The target is the flagellar operon protein TIGR03826 from Alteribacillus, or possibly one domain of it: MGEAKVFCEDCGALTPNMGANLCADCYLRYRDDYVTVRNYVKQKQAPTVLEASTTTGVSVRRIQKMVRERMISIKEA

The starting design is a minibinder of 88 residues: NSSKLRTLMLSRVEMQYVAVKLFKMIEEAKKNGEDSSDLESAFSRAQRVLNEGKPIEKETPEGPLLHFYVDVPESMVDVVESIVKELN

Co-folded model of the target and the binder:
Amino acid sequence: MGEAKVFCEDCGALTPNMGANLCADCYLRYRDDYVTVRNYVKQKQAPTVLEASTTTGVSVRRIQKMVRERMISIKEA
Amino acid sequence: NSSKLRTLMLSRVEMQYVAVKLFKMIEEAKKNGEDSSDLESAFSRAQRVLNEGKPIEKETPEGPLLHFYVDVPESMVDVVESIVKELN
């Protein structure tokens, strides 16, 4: 059960809960990273989180958030 | 006072993006003094599904991903579908 409002993990602003613990502006940056990682995963055969992070420059933490939120499916090895 | 509702099936990422875009559209509508009631209804429904909804897991070419059913005002279906297309 989620709360109606949360504090944004990135900037600390109070925001309606939209499922990612990010305000709208910070979510749009996260979404850009998501698109980058998704495109990498689509082009590579079974990449790992570390491989994706190293190649795309998106942090391991952010990619792990995408996995936890079921936005992508990727191996952790 | 919403009219009819339409059920859509969206992935978790599509739902999140829709909610964010609707929130910004609501902000813009209110800034311009425009009616935002249908936008707010769609946003509230998307928010409720993301926070309280029962996800379904569907196989995709990228593996199993979470999806949700959401009811939105019929007037907002084209808007929501347009927002979803921005992800592709």

The site spans a target loop around M18, a helical face bearing Y27, L28 and R31, and a stretch from E69 to S73. The binder's first two helices meet the loop and helical face, while its strands reach toward target R70. Every structure and binding effect described here is computed, not measured. Each mutant is compared with the parent sequence, the best design up to that point.

What does V13I/N51R/L66F do? The modelled interface deteriorates. Binder I13 and F66 keep their predecessors' partners, but R51 gives up the hydrogen bonds that asparagine made to target G2 and N17. That loss is the likeliest cause, though it is not tested alone.

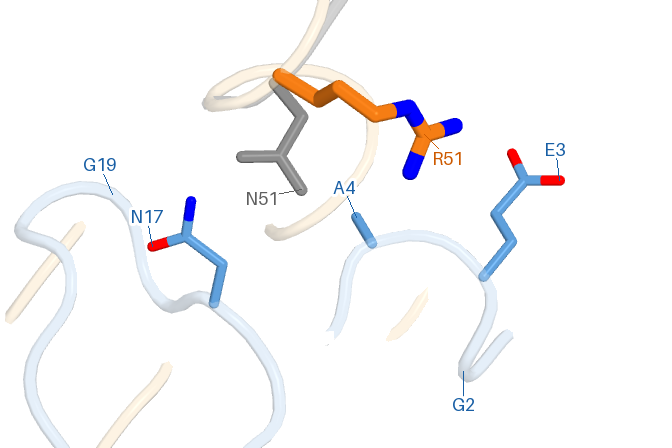
N51R near target G2, E3 and N17, with the old side chain gray, the new one orange and target residues blue. Only one of the repeated predictions is pictured each time, with dashes for its possible hydrogen bonds; the text follows the consensus of the predictions, so the two can differ.

How does Y17R fare in the first helix? The modelled interface deteriorates sharply. The binder's tyrosine lay against target Y27, L28 and R31. Arginine loses that packing and brings a positive charge close to R31, so both lost surface and repulsion probably contribute.

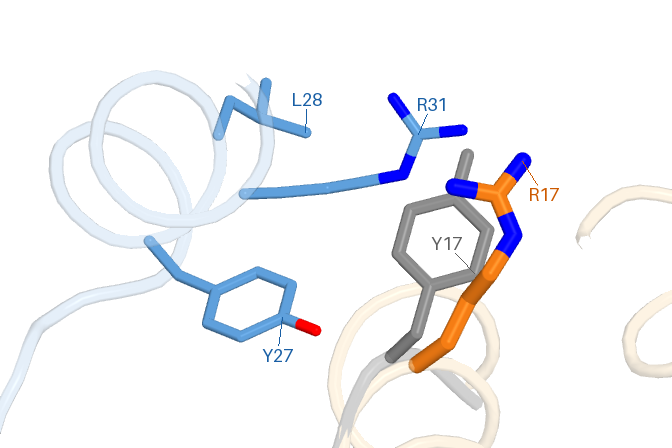
Y17R beside target Y27, L28 and R31.

What about L66Q, on the third strand? The modelled interface is essentially unchanged. Glutamine rests against target R70 as leucine did, suggesting that this contact does not need a hydrophobic side chain.

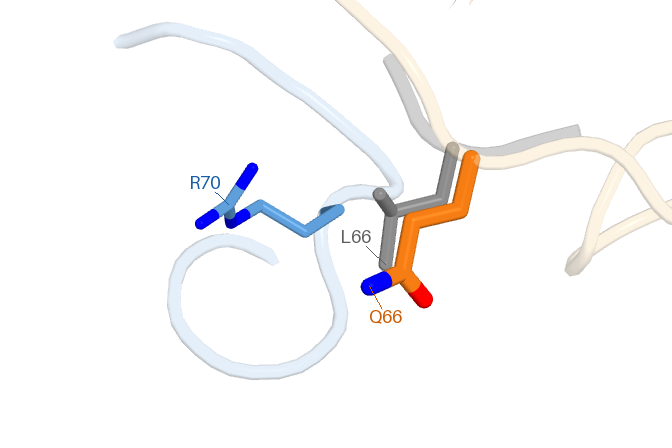
L66Q next to target R70.

What comes of Y17F/P64E/E86P? The modelled interface holds steady. Binder F17 retains target Y27, L28 and R31, so the tyrosine hydroxyl looks dispensable. Binder position 64 stays at the margin, and P86 drops a backbone hydrogen bond with target R31 at no evident net cost.

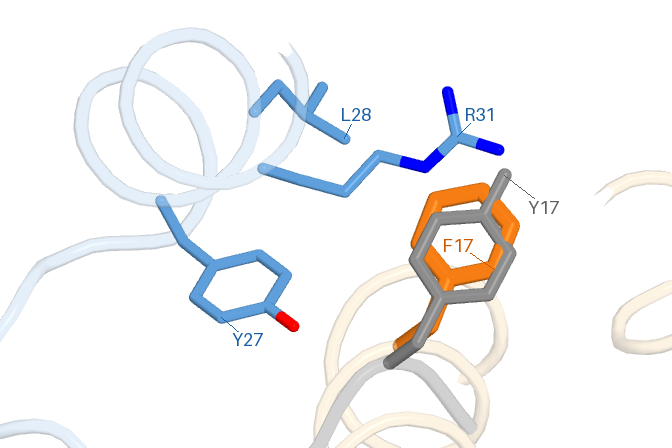
Y17F with target Y27, L28 and R31.

And K24A/Q47R/E62M? The modelled interface deteriorates so far that the binder has no reliable placement. In the parent sequence, binder K24 forms a salt bridge with target D25, Q47 hydrogen-bonds to the backbone of target A4 and N17, and E62 leans on target K42. Any of these substitutions could be responsible.

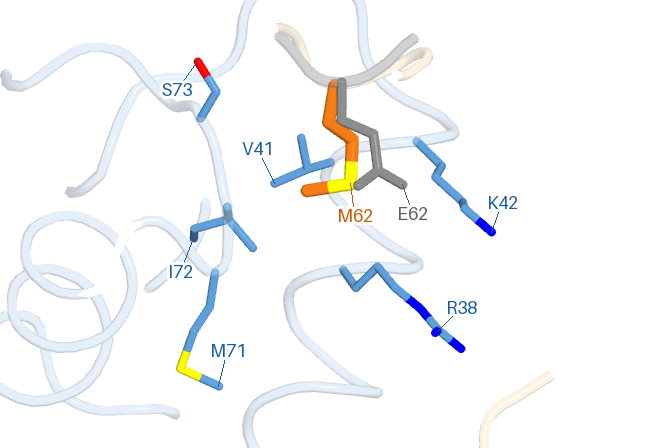
E62M near target R38, K42 and I72.

Does L50I, in the second helix, make a difference? The modelled interface comes out much the same. Isoleucine covers target M18 as leucine did. Some hydrogen bonds to the target backbone disappear elsewhere, but either hydrophobic shape seems to serve.

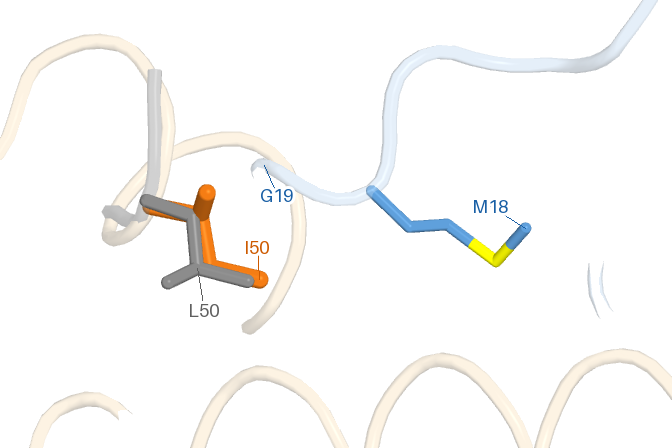
L50I beside target M18 and G19.

What happens with V20L? There is little change in the modelled interface. The larger binder side chain still touches target M18, A24 and Y27 but leaves L28, and nearby contacts rearrange. The extra carbon appears to be accommodated without benefit.

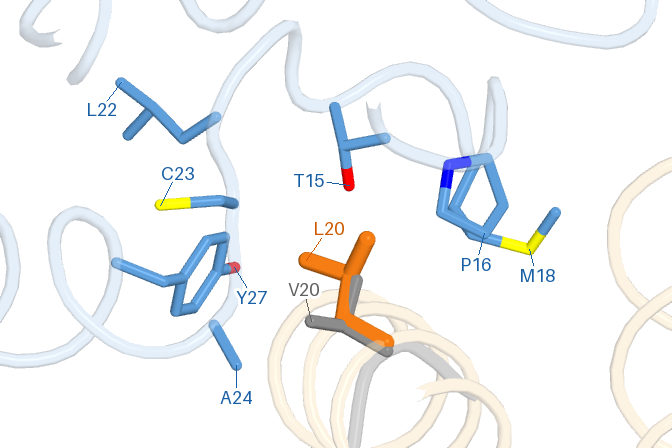
V20L among target M18, A24 and Y27, with the old binder laid onto the new pose.

Where does K24N/E57A/P64V lead? The modelled interface deteriorates severely, leaving no trustworthy pose. The mutant removes the binder charges that paired K24 with target D25 and E57 with target R70. Both mutants that replace K24 lose their pose, which hints at its importance, although each carries other substitutions.

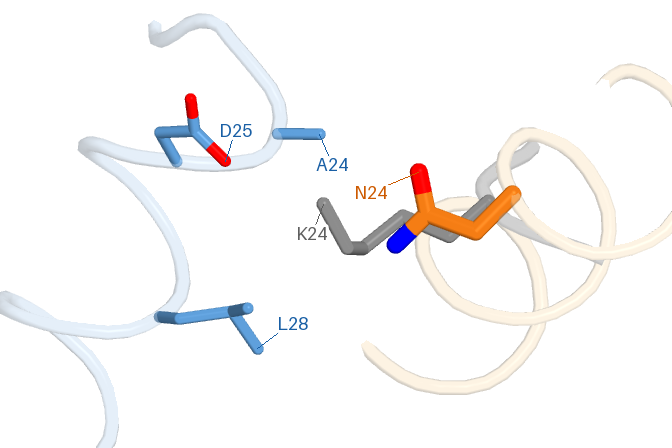
K24N near target A24, D25 and L28.

How about A19L/F43I/E62D? The modelled interface deteriorates drastically, and the binder cannot be placed with confidence. Binder A19 and F43 both bordered target M18, so enlarging one and removing the other's ring may spoil the fit around it. Shortening binder E62, beside target K42, could also matter.

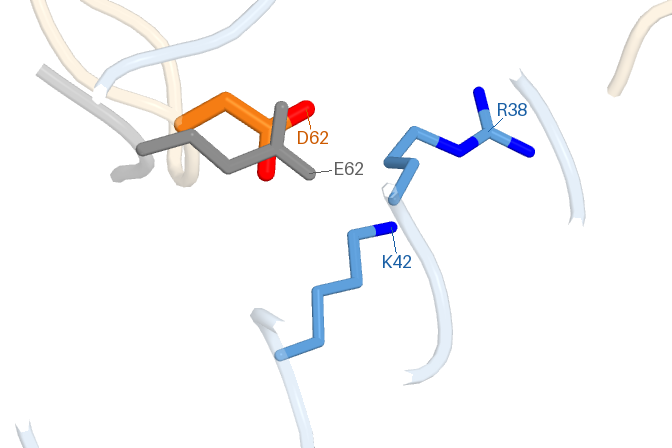
E62D near target R38 and K42.

What is the effect of F23H/L50Q/E57N? The modelled interface deteriorates. Binder H23 trades target P16 and A24 for M18, Q50 only grazes M18, and N57 loses the salt bridge to target R70. A more polar surface plausibly suits the methionine and proline poorly, but the lost charge pair is another candidate.

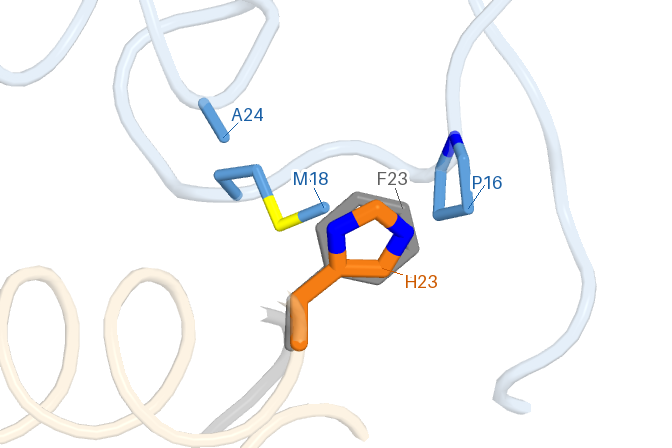
F23H with target P16, M18 and A24.

What does R12Q/L50Q/N51V bring? A steep deterioration of the modelled interface, with no dependable pose. Binder R12 had hydrogen-bonded to the backbone of target G19 and E69, L50 had covered target M18, and N51 had bonded to target N17. Valine has no polar group to offer there, though the blame cannot be divided.

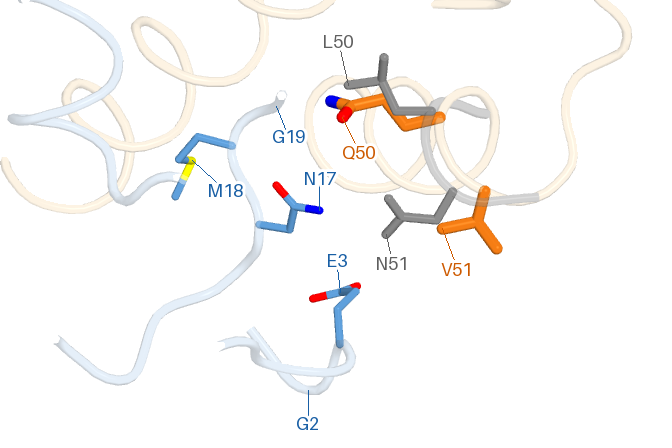
N51V and L50Q near target N17, M18 and G19.

How does Y17W turn out? The modelled interface improves, and this mutant becomes the parent sequence. Tryptophan meets the same target Y27, L28 and R31, while binder L87 gains target Y34 and a little packing is lost elsewhere. The broader ring probably covers this patch better, and aromatic faces pair well with arginine.

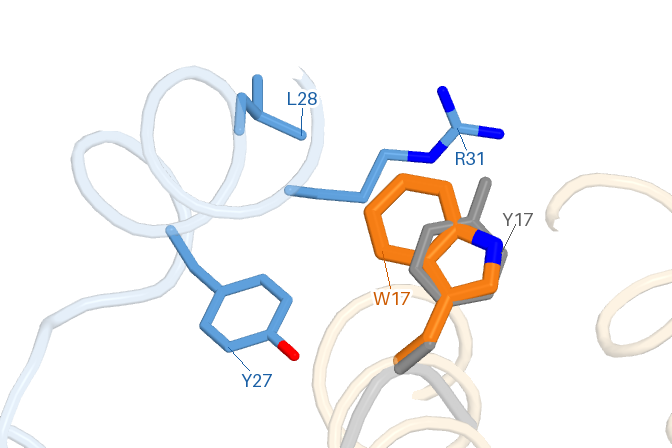
Y17W against target Y27, L28 and R31.

Does E28S alter anything? The modelled interface stays about level. Neither residue at this first-helix position of the binder makes lasting contact with the target, which fits the result.

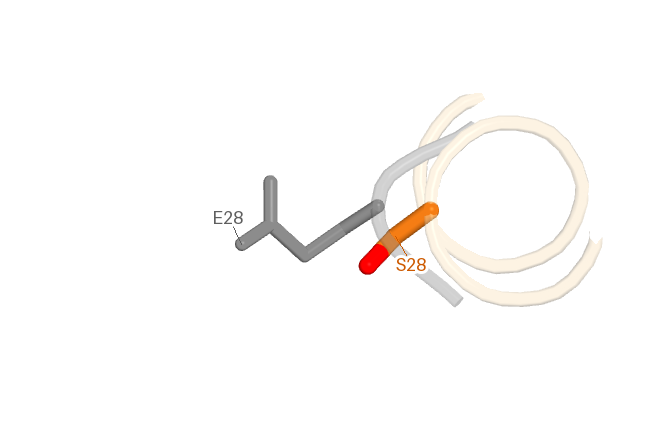
E28S, with no target residue close enough to be drawn.

What follows from Q16L? The modelled interface deteriorates markedly. Binder Q16 hydrogen-bonded to target Y27 and the backbone of target G19. Leucine still packs against Y27 but can make neither bond, so the amide seems to be what this spot needs.

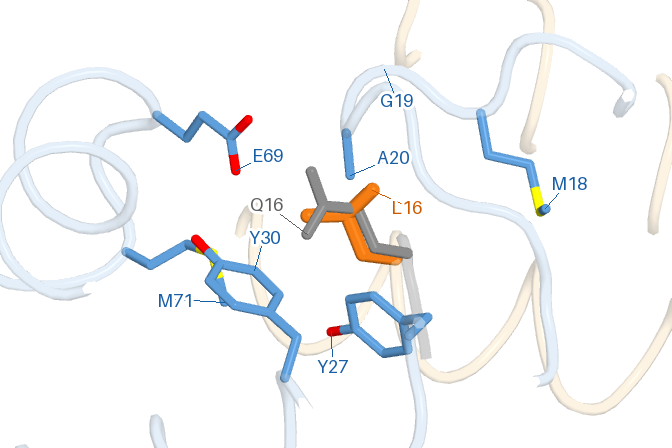
Q16L among target G19, Y27 and Y30.

And Q16V/V20A/R48L? Here the modelled interface deteriorates heavily. Binder V16 lacks glutamine's hydrogen bonds, A20 no longer reaches target M18, and position 48 stays off the interface. Given the previous mutant, losing the amide could be explanation enough.

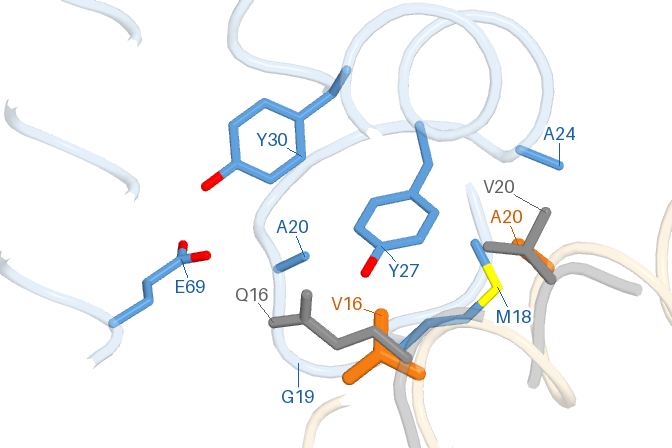
Q16V and V20A near target M18, G19, A24 and Y27.

What does K21M/P64R/L66P do? The modelled interface improves, and all three substitutions join W17 in the parent sequence. Binder R64 makes a backbone hydrogen bond with target R70, where proline had only brushed S73. Binder P66 keeps the packing on R70, M21 makes no stable contact, and N88 gains a hydrogen bond to target R38. The third strand may sit more favorably, but no single substitution can be credited.

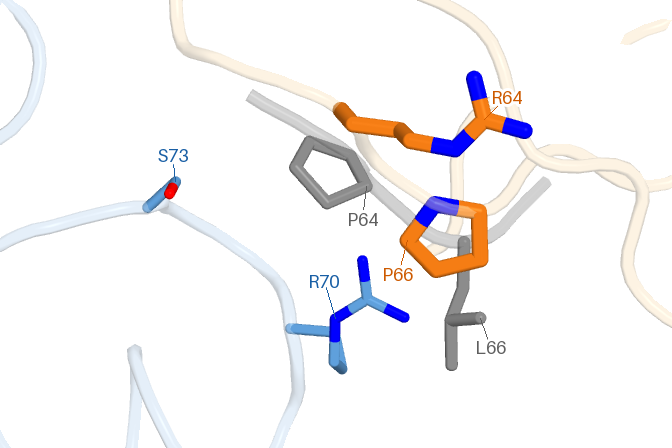
L66P and P64R by target R70 and S73.

How does V20A/E62I/L87I compare? The modelled interface deteriorates. Binder I62 adds packing on target V41 and I72 and a backbone bond with S73, and I87 keeps leucine's partners. Binder A20, however, loses target M18, which may outweigh those gains.

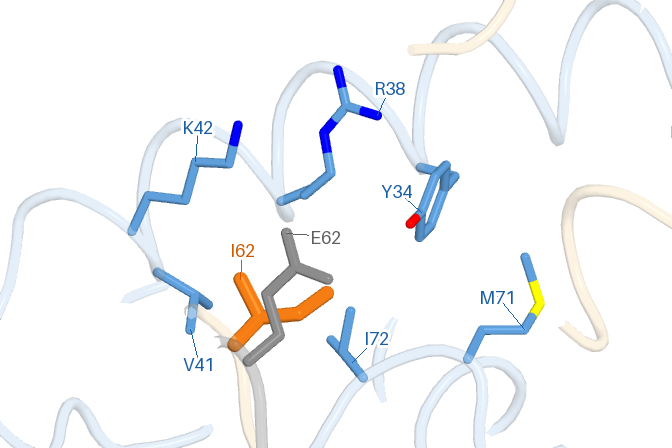
E62I among target R38, V41, K42 and I72.

What about R12K/E62F/P66L? The modelled interface barely moves. Binder F62 spreads onto target V41 and I72, K12 packs against target E69 without arginine's hydrogen bond, and L66 stays on target R70. Gains and losses may cancel, and the parent sequence is retained.

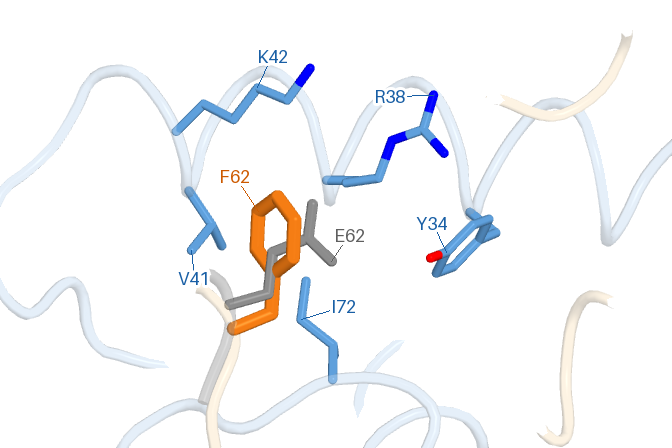
E62F among target R38, V41, K42 and I72.

What is the result of N51Q/R64E/P66K? The modelled interface deteriorates greatly. Binder Q51 loses the hydrogen bond to target N17, E64 lets go of target R70, and K66 sets a positive charge beside that arginine. Each is a plausible contributor.

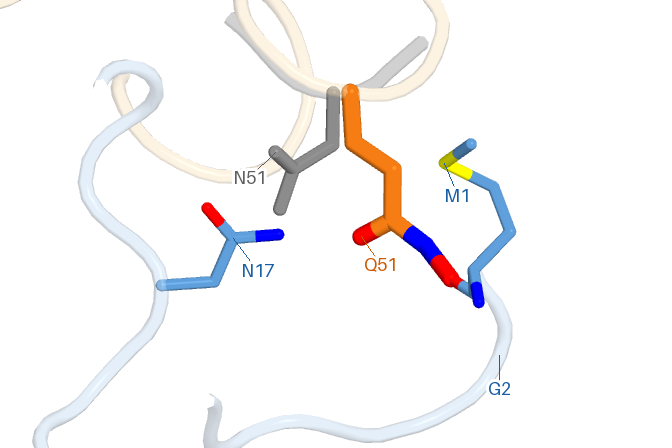
N51Q near target M1, G2 and N17.

The best design overall carries Y17W/K21M/P64R/L66P, and its confidently modelled interface is far better than the starting one: NSSKLRTLMLSRVEMQWVAVMLFKMIEEAKKNGEDSSDLESAFSRAQRVLNEGKPIEKETPEGRLPHFYVDVPESMVDVVESIVKELN

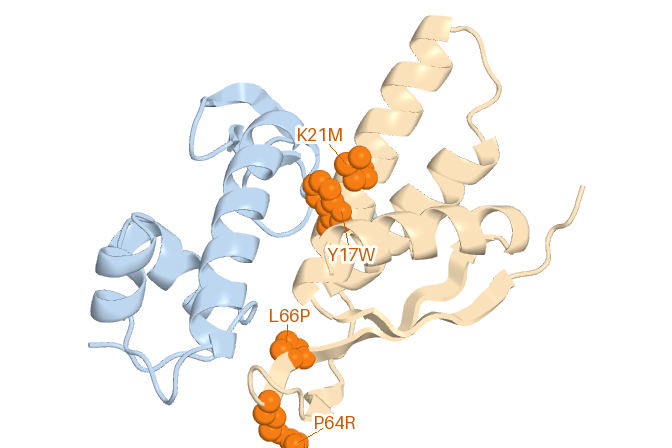
The final complex, with the target pale blue, the binder pale orange and side chains that differ from the start as orange spheres.

The predictions favor a binder whose first helix offers a broad aromatic ring at position 17 to target Y27, L28 and R31, with tryptophan the best tried and arginine one to avoid. They also favor glutamine at binder position 16, bonded to target G19 and Y27, over a hydrophobic replacement. These are the clearest lessons because they come from single substitutions.

Around target M18 and P16, the favored binder surface is nonpolar: A19, valine or leucine at 20, F23, F43, and leucine or isoleucine at 50. Mutants that shrink position 20 or make this surface polar score worse, though always alongside other substitutions. With the same caveat, the predictions favor keeping binder N51 for target N17, K24 for target D25 and E57 for target R70. Near R70, binder R64 and P66 belong to the best combination. Position 66 also accepts leucine or glutamine, but a lysine facing that arginine is probably best avoided.